The target is a histidine phosphatase family protein from Hymenobacter.

Target sequence: MRHAEKGTEPANDPPLTPAGEQRALALRAKLKSKPVAAIFTTDTRRTRATVAPLAAALKLTPQVYNPRQLTELATQIKQTYAGKTVVVVGHSNTILETAEALGATRPVPTIGDAEFNYLLEVKVPAQGASTAKATRYGAGQK

Starting antibody Fv, with heavy chain (HC) and light chain (LC) each numbered sequentially: VH: QVQLVQSGAEVKKPGSSVKVSCKASGYSFNDYELHWVRQAPGQGLEWMGWILALFDLTQYNEKFKGRVTITADKSTSTAYMELSSLRSEDTAVYYCARNDFQASYWGQGTTVTVSS VL: DIQMTQSPSSLSASVGDRVTITCKASQNIYKNVAWYQQKPGKAPKSLISSANKLQSGVPSRFSGSGSGTDFTLTISSLQPEDFATYFCQQHIFTPFTFGQGTKVEIK

Predicted structure:
Amino acid sequence: MRHAEKGTEPANDPPLTPAGEQRALALRAKLKSKPVAAIFTTDTRRTRATVAPLAAALKLTPQVYNPRQLTELATQIKQTYAGKTVVVVGHSNTILETAEALGATRPVPTIGDAEFNYLLEVKVPAQGASTAKATRYGAGQK
Amino acid sequence: QVQLVQSGAEVKKPGSSVKVSCKASGYSFNDYELHWVRQAPGQGLEWMGWILALFDLTQYNEKFKGRVTITADKSTSTAYMELSSLRSEDTAVYYCARNDFQASYWGQGTTVTVSS
Amino acid sequence: DIQMTQSPSSLSASVGDRVTITCKASQNIYKNVAWYQQKPGKAPKSLISSANKLQSGVPSRFSGSGSGTDFTLTISSLQPEDFATYFCQQHIFTPFTFGQGTKVEIK
């Protein structure tokens, strides 16, 4: 999924808004009972904050990945976390590409700048093609 | 530029409490986990817990049986660790630390001596 | 709780030697190991995170490897300033736990 709703300042690393904080809590509620083995985030205030409540509930420490090296992330997930469930938080311009790096067809063509409620579920089988499914969580888009 | 400055050394009697402060500067205090770690003399490191002020989230090492309380004051960028019902085995140096993926930052340590 | 077992507990080596310290986790922690250096009277200093990611400002003679349960810190050419105690730590499951330390002494 992408990070939750963000502010505008500072422009290069804005924090979550109050709406974004509520979305982070909704993500926790959605995923806290899942058998998550790892959480991956980019190194921004908004992405770290989006997964912080979930990470606390799961007693996990998020790991940073480089959003410009999605093939490396996909390889790490497939090799190190085979047979496990992981959570990846990224950006509107990277999360569909992350699904593709894992071998799936993107389930929607684009994610708009104002759309924060997508959750992409990617299944990577031991053999055969990966699949991706888009669902929504938390408050609707504005 | 990131600094963590802790309160001074303490000498305490068994059964009392101690509250150690950690004042942060040089970064967005609310956005990062602040950890508390202690080290008994000649011993290894022991993680006590952390706080994330943004969501008022805490986690504790259950080894301390609810004797540890970690709080934060957002207006002063200051975290606190309180350890109650002190025992002689709580004699240690107590550190606050901000860890992130690129670097870690540690306070100078606060020596707490528990003696009768 | 995850136990982290370091070996050796101490070692003596000469300047220029290759030094290897190992750390074993009681269960799979994937690559979620950090390594710290601590000198007497000082706070610990992070050297390595995520098993093999060198921290900012740490000399390249330090490296880490491993995954699963078995991890290694290597100093490729020991320097006089590398006298210290070294700790591993797992950083994925709370409570976070440390190895008991390895004291490195120069002969």

Every structure and binding outcome here is a computed prediction, not a measurement.

## Mutant 1: HC D31R

What is the expected binding outcome of HC D31R?

Prediction: Probably greatly diminished binding. In the parent, this CDR-H1 aspartate forms a salt bridge with target R45. With arginine, the antibody cannot be placed reliably on the target, plausibly because attraction gives way to repulsion between positive charges.

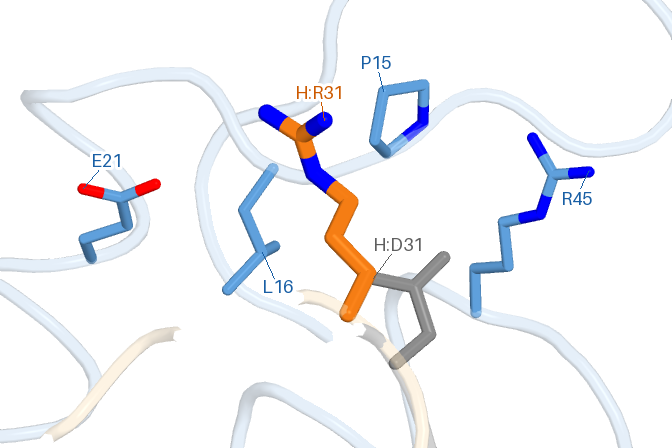
HC D31R, with the old side chain in gray, the new one in orange, and target P15, L16, E21 and R45 in blue. The close-ups each come from a single predicted structure, whose polar contacts are dashed; only those that persist from model to model count as bonds in the text.

## Mutant 2: HC Y32H

Does HC Y32H weaken binding?

Prediction: No, binding looks unaffected. The CDR-H1 tyrosine lies against target R48 and hydrogen-bonds to it, whereas histidine only grazes it. These contacts appear dispensable, though the parent keeps its tyrosine.

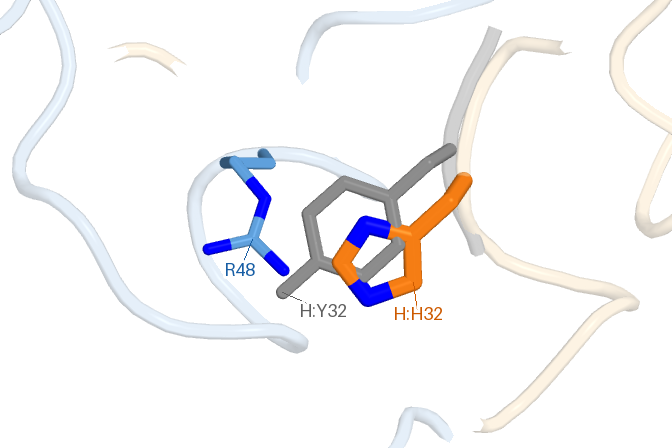
HC Y32H beside target R48.

## Mutant 3: LC F93I

Does LC F93I help or hurt?

Prediction: It helps. In CDR-L3, phenylalanine rests on target L60, while isoleucine leans on neighboring K59. CDR-H3 also adjusts: HC F101 leaves target P62 and V64, HC Q102 picks up V64, and HC D100 approaches the like-charged target D43. A nonaromatic side chain may suit this target loop better, but these mixed changes offer no single explanation. This mutant becomes the parent.

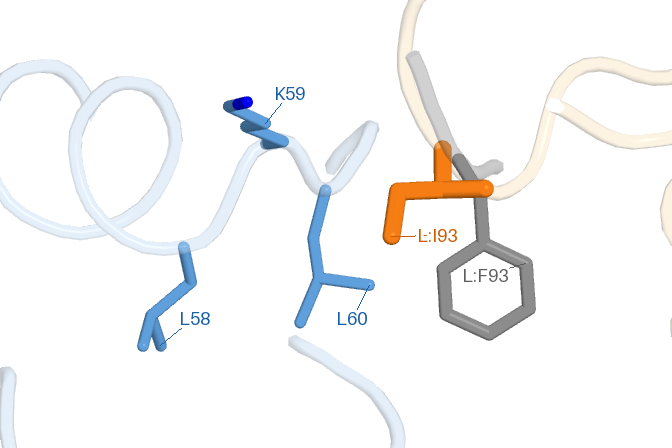
LC F93I with target L58, K59 and L60.

## Mutant 4: HC D100T

Hypothetically, would HC D100T make this antibody worse or better at binding?

Prediction: Neither better nor worse. Threonine removes a negative CDR-H3 charge near target D43 but finds no lasting contact, and HC Q102 loses touch with target V64. Either the repulsion is mild or the lost packing offsets its relief. The parent stays.

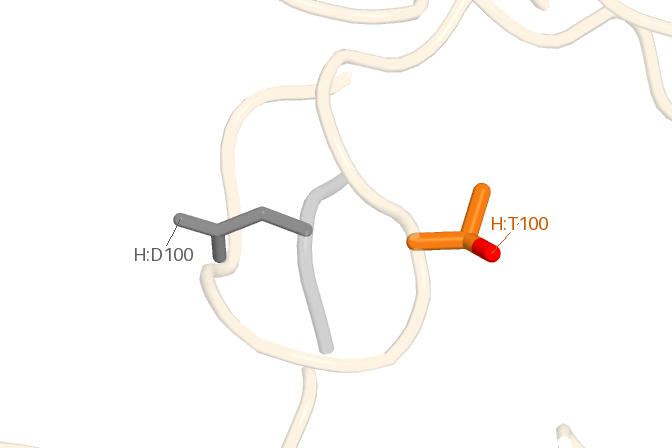
HC D100T, with the parent overlaid on the mutant's pose.

## Mutant 5: LC T94K

Is LC T94K bad news for binding?

Prediction: No, neither good nor bad. Both residues hydrogen-bond from the CDR-L3 backbone to the backbone of target K59, which may explain the tolerance. Elsewhere, HC F101 regains target P62 and V64, HC D100 no longer sits near target D43, and LC I93 loses target K59. The mutation is not kept.

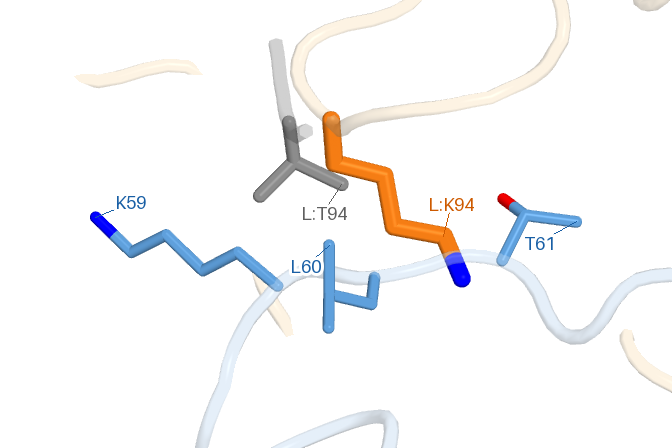
LC T94K with target K59, L60 and T61.

## Mutant 6: HC L57F

What is the expected binding outcome of HC L57F?

Prediction: Probably diminished binding. At this CDR-H2 position, both side chains cover P53 and A56 on a target helix. However, HC F55 loses contact with target A24, while LC Y30 gains target A37. The bulkier ring may nudge HC F55 out of its best fit. Leucine stays.

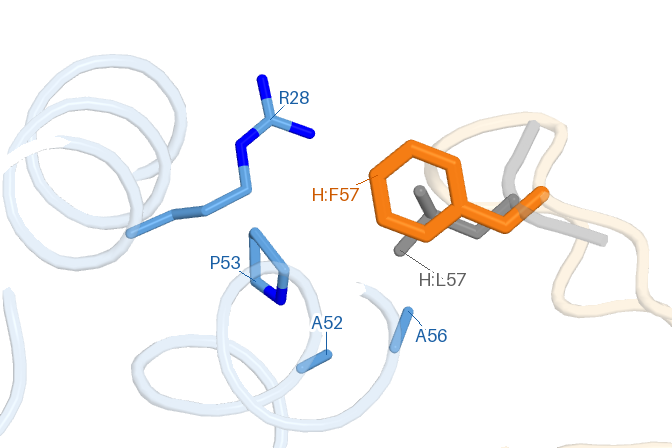
HC L57F with target R28, A52, P53 and A56.

## Mutant 7: LC I92L

Does LC I92L weaken binding?

Prediction: No, it is expected to strengthen it. Leucine preserves the hydrogen bond between the CDR-L3 backbone and that of target T61, and adds hydrophobic contact with target L60. Meanwhile, target R48 trades its contacts with HC Y32 for packing and a salt bridge with HC D100. Either leucine's different branching or this exchange could account for the gain in this parent. The mutation is carried forward alongside LC F93I.

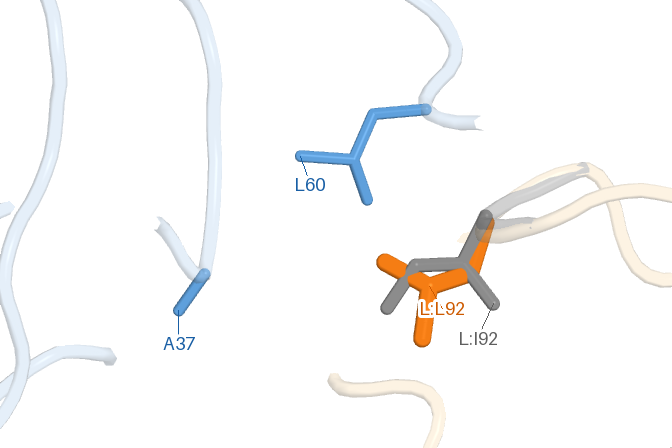
LC I92L with target A37 and L60.

## Mutant 8: HC F55L

Does HC F55L help or hurt?

Prediction: It hurts badly. The CDR-H2 phenylalanine nestles between target helices, touching E21 and A24 on one side and A49, A52 and P53 on the other. Leucine yields no trustworthy binding arrangement. Hydrophobicity alone seems insufficient here, and a broad, flat ring may be needed to fill the space. The parent stands.

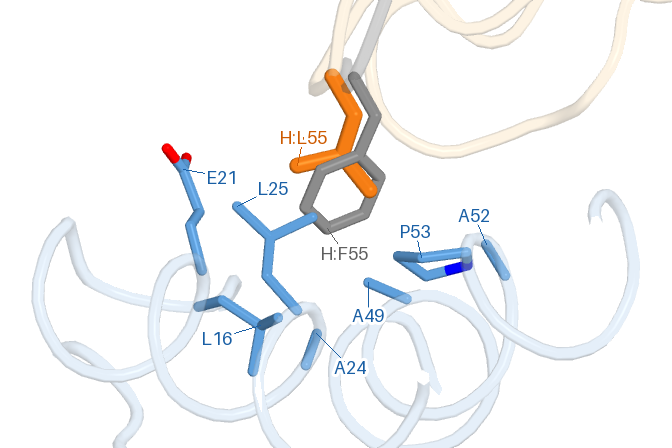
HC F55L among target E21, A24, A49, A52 and P53.

## Mutant 9: HC L52M

Would HC L52M make the antibody a worse binder or a better one?

Prediction: Neither. The CDR-H2 leucine only brushes target A52, whereas flexible methionine settles against it. HC L57 also reaches that alanine, HC S28 meets target R45, and HC Y32 returns to target R48. The contacts do not explain why this extra packing brings no gain, and the mutation is dropped.

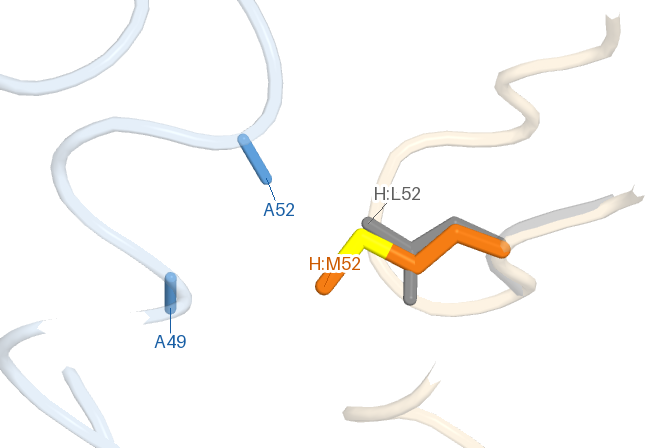
HC L52M with target A49 and A52.

## Mutant 10: HC F55W

May I ask whether HC F55W is bad news for binding?

Prediction: Yes, it is bad news. Tryptophan retains target E21, A24 and P53, adds L25 and hydrogen-bonds to the A49 backbone, but gives up phenylalanine's packing against A49 and A52. The larger ring probably sits less snugly over these alanines. Phenylalanine stays.

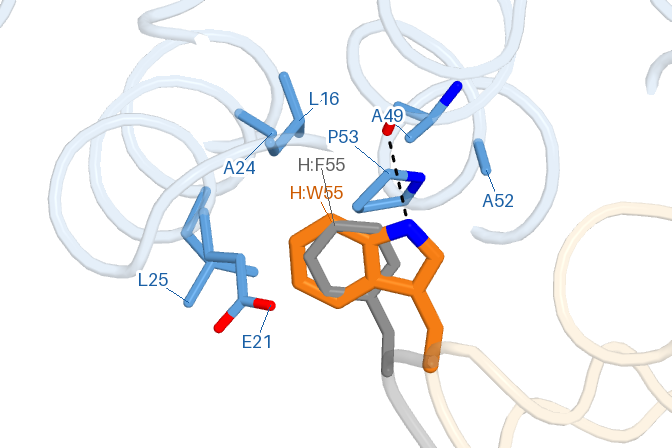
HC F55W among target E21, A24, L25, A49, A52 and P53.

## Mutant 11: HC F55R

What binding outcome is expected from HC F55R?

Prediction: Probably sharply diminished binding. The antibody adopts a different pose. Arginine abandons phenylalanine's site, lying against target L58 and hydrogen-bonding to the backbones of target V36 and L58. The original, largely nonpolar patch is presumably a poor home for its charge. The parent is unchanged.

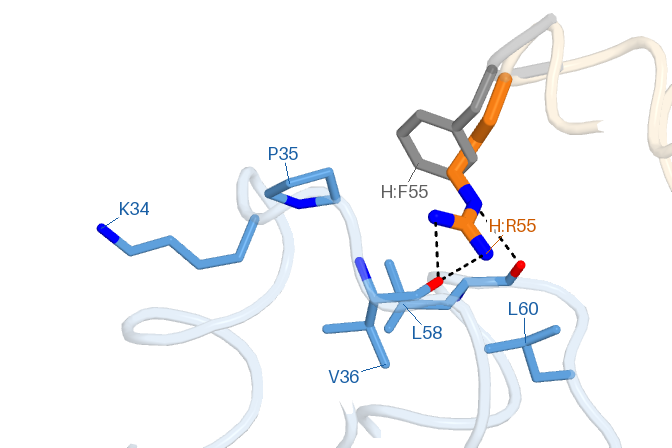
HC F55R with target K34, P35, V36, L58 and L60, with the parent overlaid on the mutant's pose.

## Mutant 12: LC I93R

Does LC I93R weaken binding?

Prediction: No, modelled binding strengthens. Isoleucine contacts target K59, while arginine stretches across both K59 and L60 and hydrogen-bonds to the backbone of target L58. Its long stem offers packing and its tip can donate to a backbone carbonyl, which likely suits this junction of helix and loop. This mutant becomes the parent.

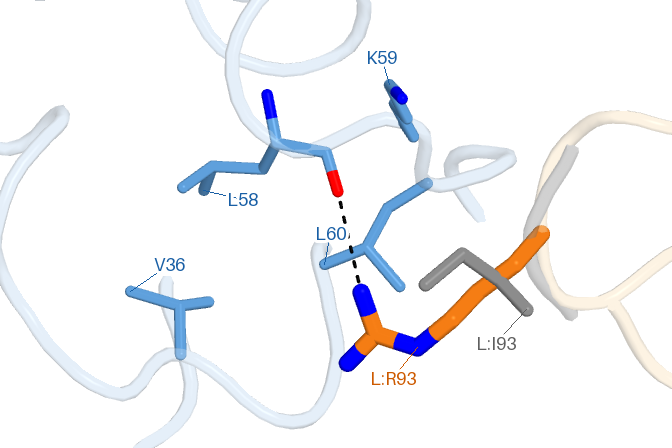
LC I93R with target V36, L58, K59 and L60.

## Mutant 13: HC L57A

Does HC L57A help or hurt?

Prediction: It hurts. Leucine rests against target P53, but alanine holds no consistent contact. Since phenylalanine also fares worse here, the position seems to need enough length to reach the helix without excess bulk. Leucine is retained.

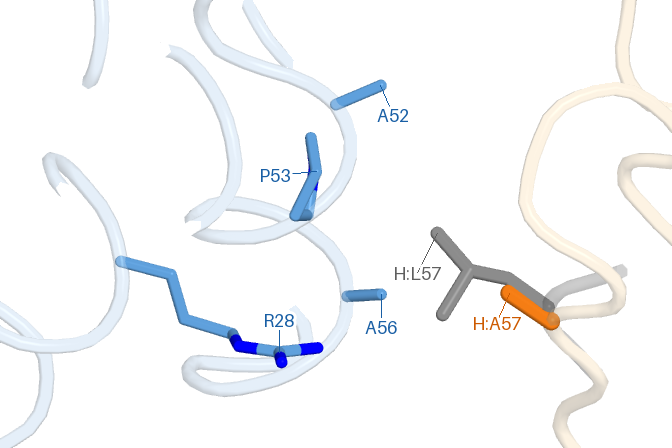
HC L57A with target R28, A52, P53 and A56.

## Mutant 14: LC L92I

Hypothetically, would the reversion LC L92I make binding worse or better?

Prediction: Neither better nor worse. The backbone hydrogen bond with target T61 survives, but this position stops touching target L60, and LC R93 loses its hydrogen bond to target L58. These losses leave the even outcome unexplained. Leucine's earlier advantage may depend on its neighbor, and arginine's benefit may not require that hydrogen bond. The parent keeps leucine.

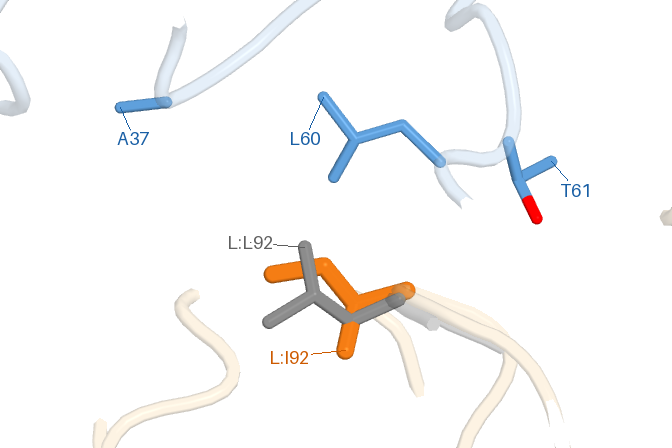
LC L92I with target A37, L60 and T61.

## What the predictions favor

The best design is mutant 12, which differs from the start by LC I92L and LC F93R. It is predicted to bind far better than the starting antibody, with a confidently modelled interface.

Final sequence: VH: QVQLVQSGAEVKKPGSSVKVSCKASGYSFNDYELHWVRQAPGQGLEWMGWILALFDLTQYNEKFKGRVTITADKSTSTAYMELSSLRSEDTAVYYCARNDFQASYWGQGTTVTVSS VL: DIQMTQSPSSLSASVGDRVTITCKASQNIYKNVAWYQQKPGKAPKSLISSANKLQSGVPSRFSGSGSGTDFTLTISSLQPEDFATYFCQQHLRTPFTFGQGTKVEIK

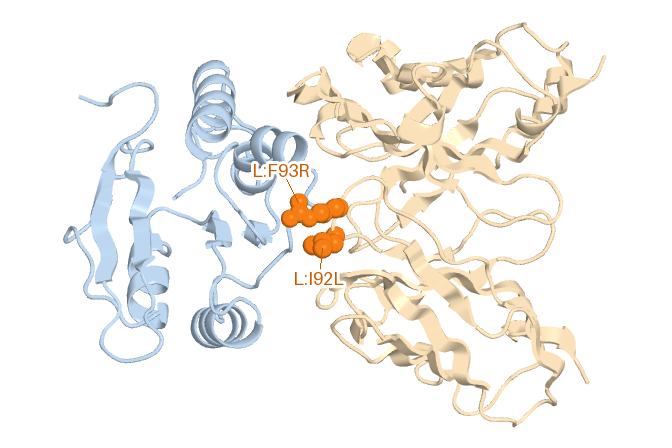
The final complex, with the target pale blue, the antibody pale orange, and the side chains changed by LC I92L and LC F93R as orange spheres.

Against the target's helices, the predictions favor keeping the heavy chain's shape and charge match. HC 55 prefers phenylalanine in the patch formed by target E21, A24, A49, A52 and P53. HC 57 prefers a medium hydrophobic side chain, leucine, against target P53, and HC 31 prefers the acidic aspartate opposite target R45.

Along target L58 to T61, where the gains arise, they favor a CDR-L3 that keeps its backbone hydrogen bonds through LC 91, 92 and 94. LC 93 does best with long, polar-tipped arginine, followed by isoleucine and then phenylalanine. With that arginine present, leucine and isoleucine serve about equally at LC 92.

The predictions argue most strongly against arginine at HC 31 and leucine or arginine at HC 55. They also disfavor tryptophan at HC 55 and alanine or phenylalanine at HC 57. The mutations tried at HC 32, HC 52, HC 100 and LC 94 make little difference, so fit at the sensitive positions appears to matter more than simply adding contacts.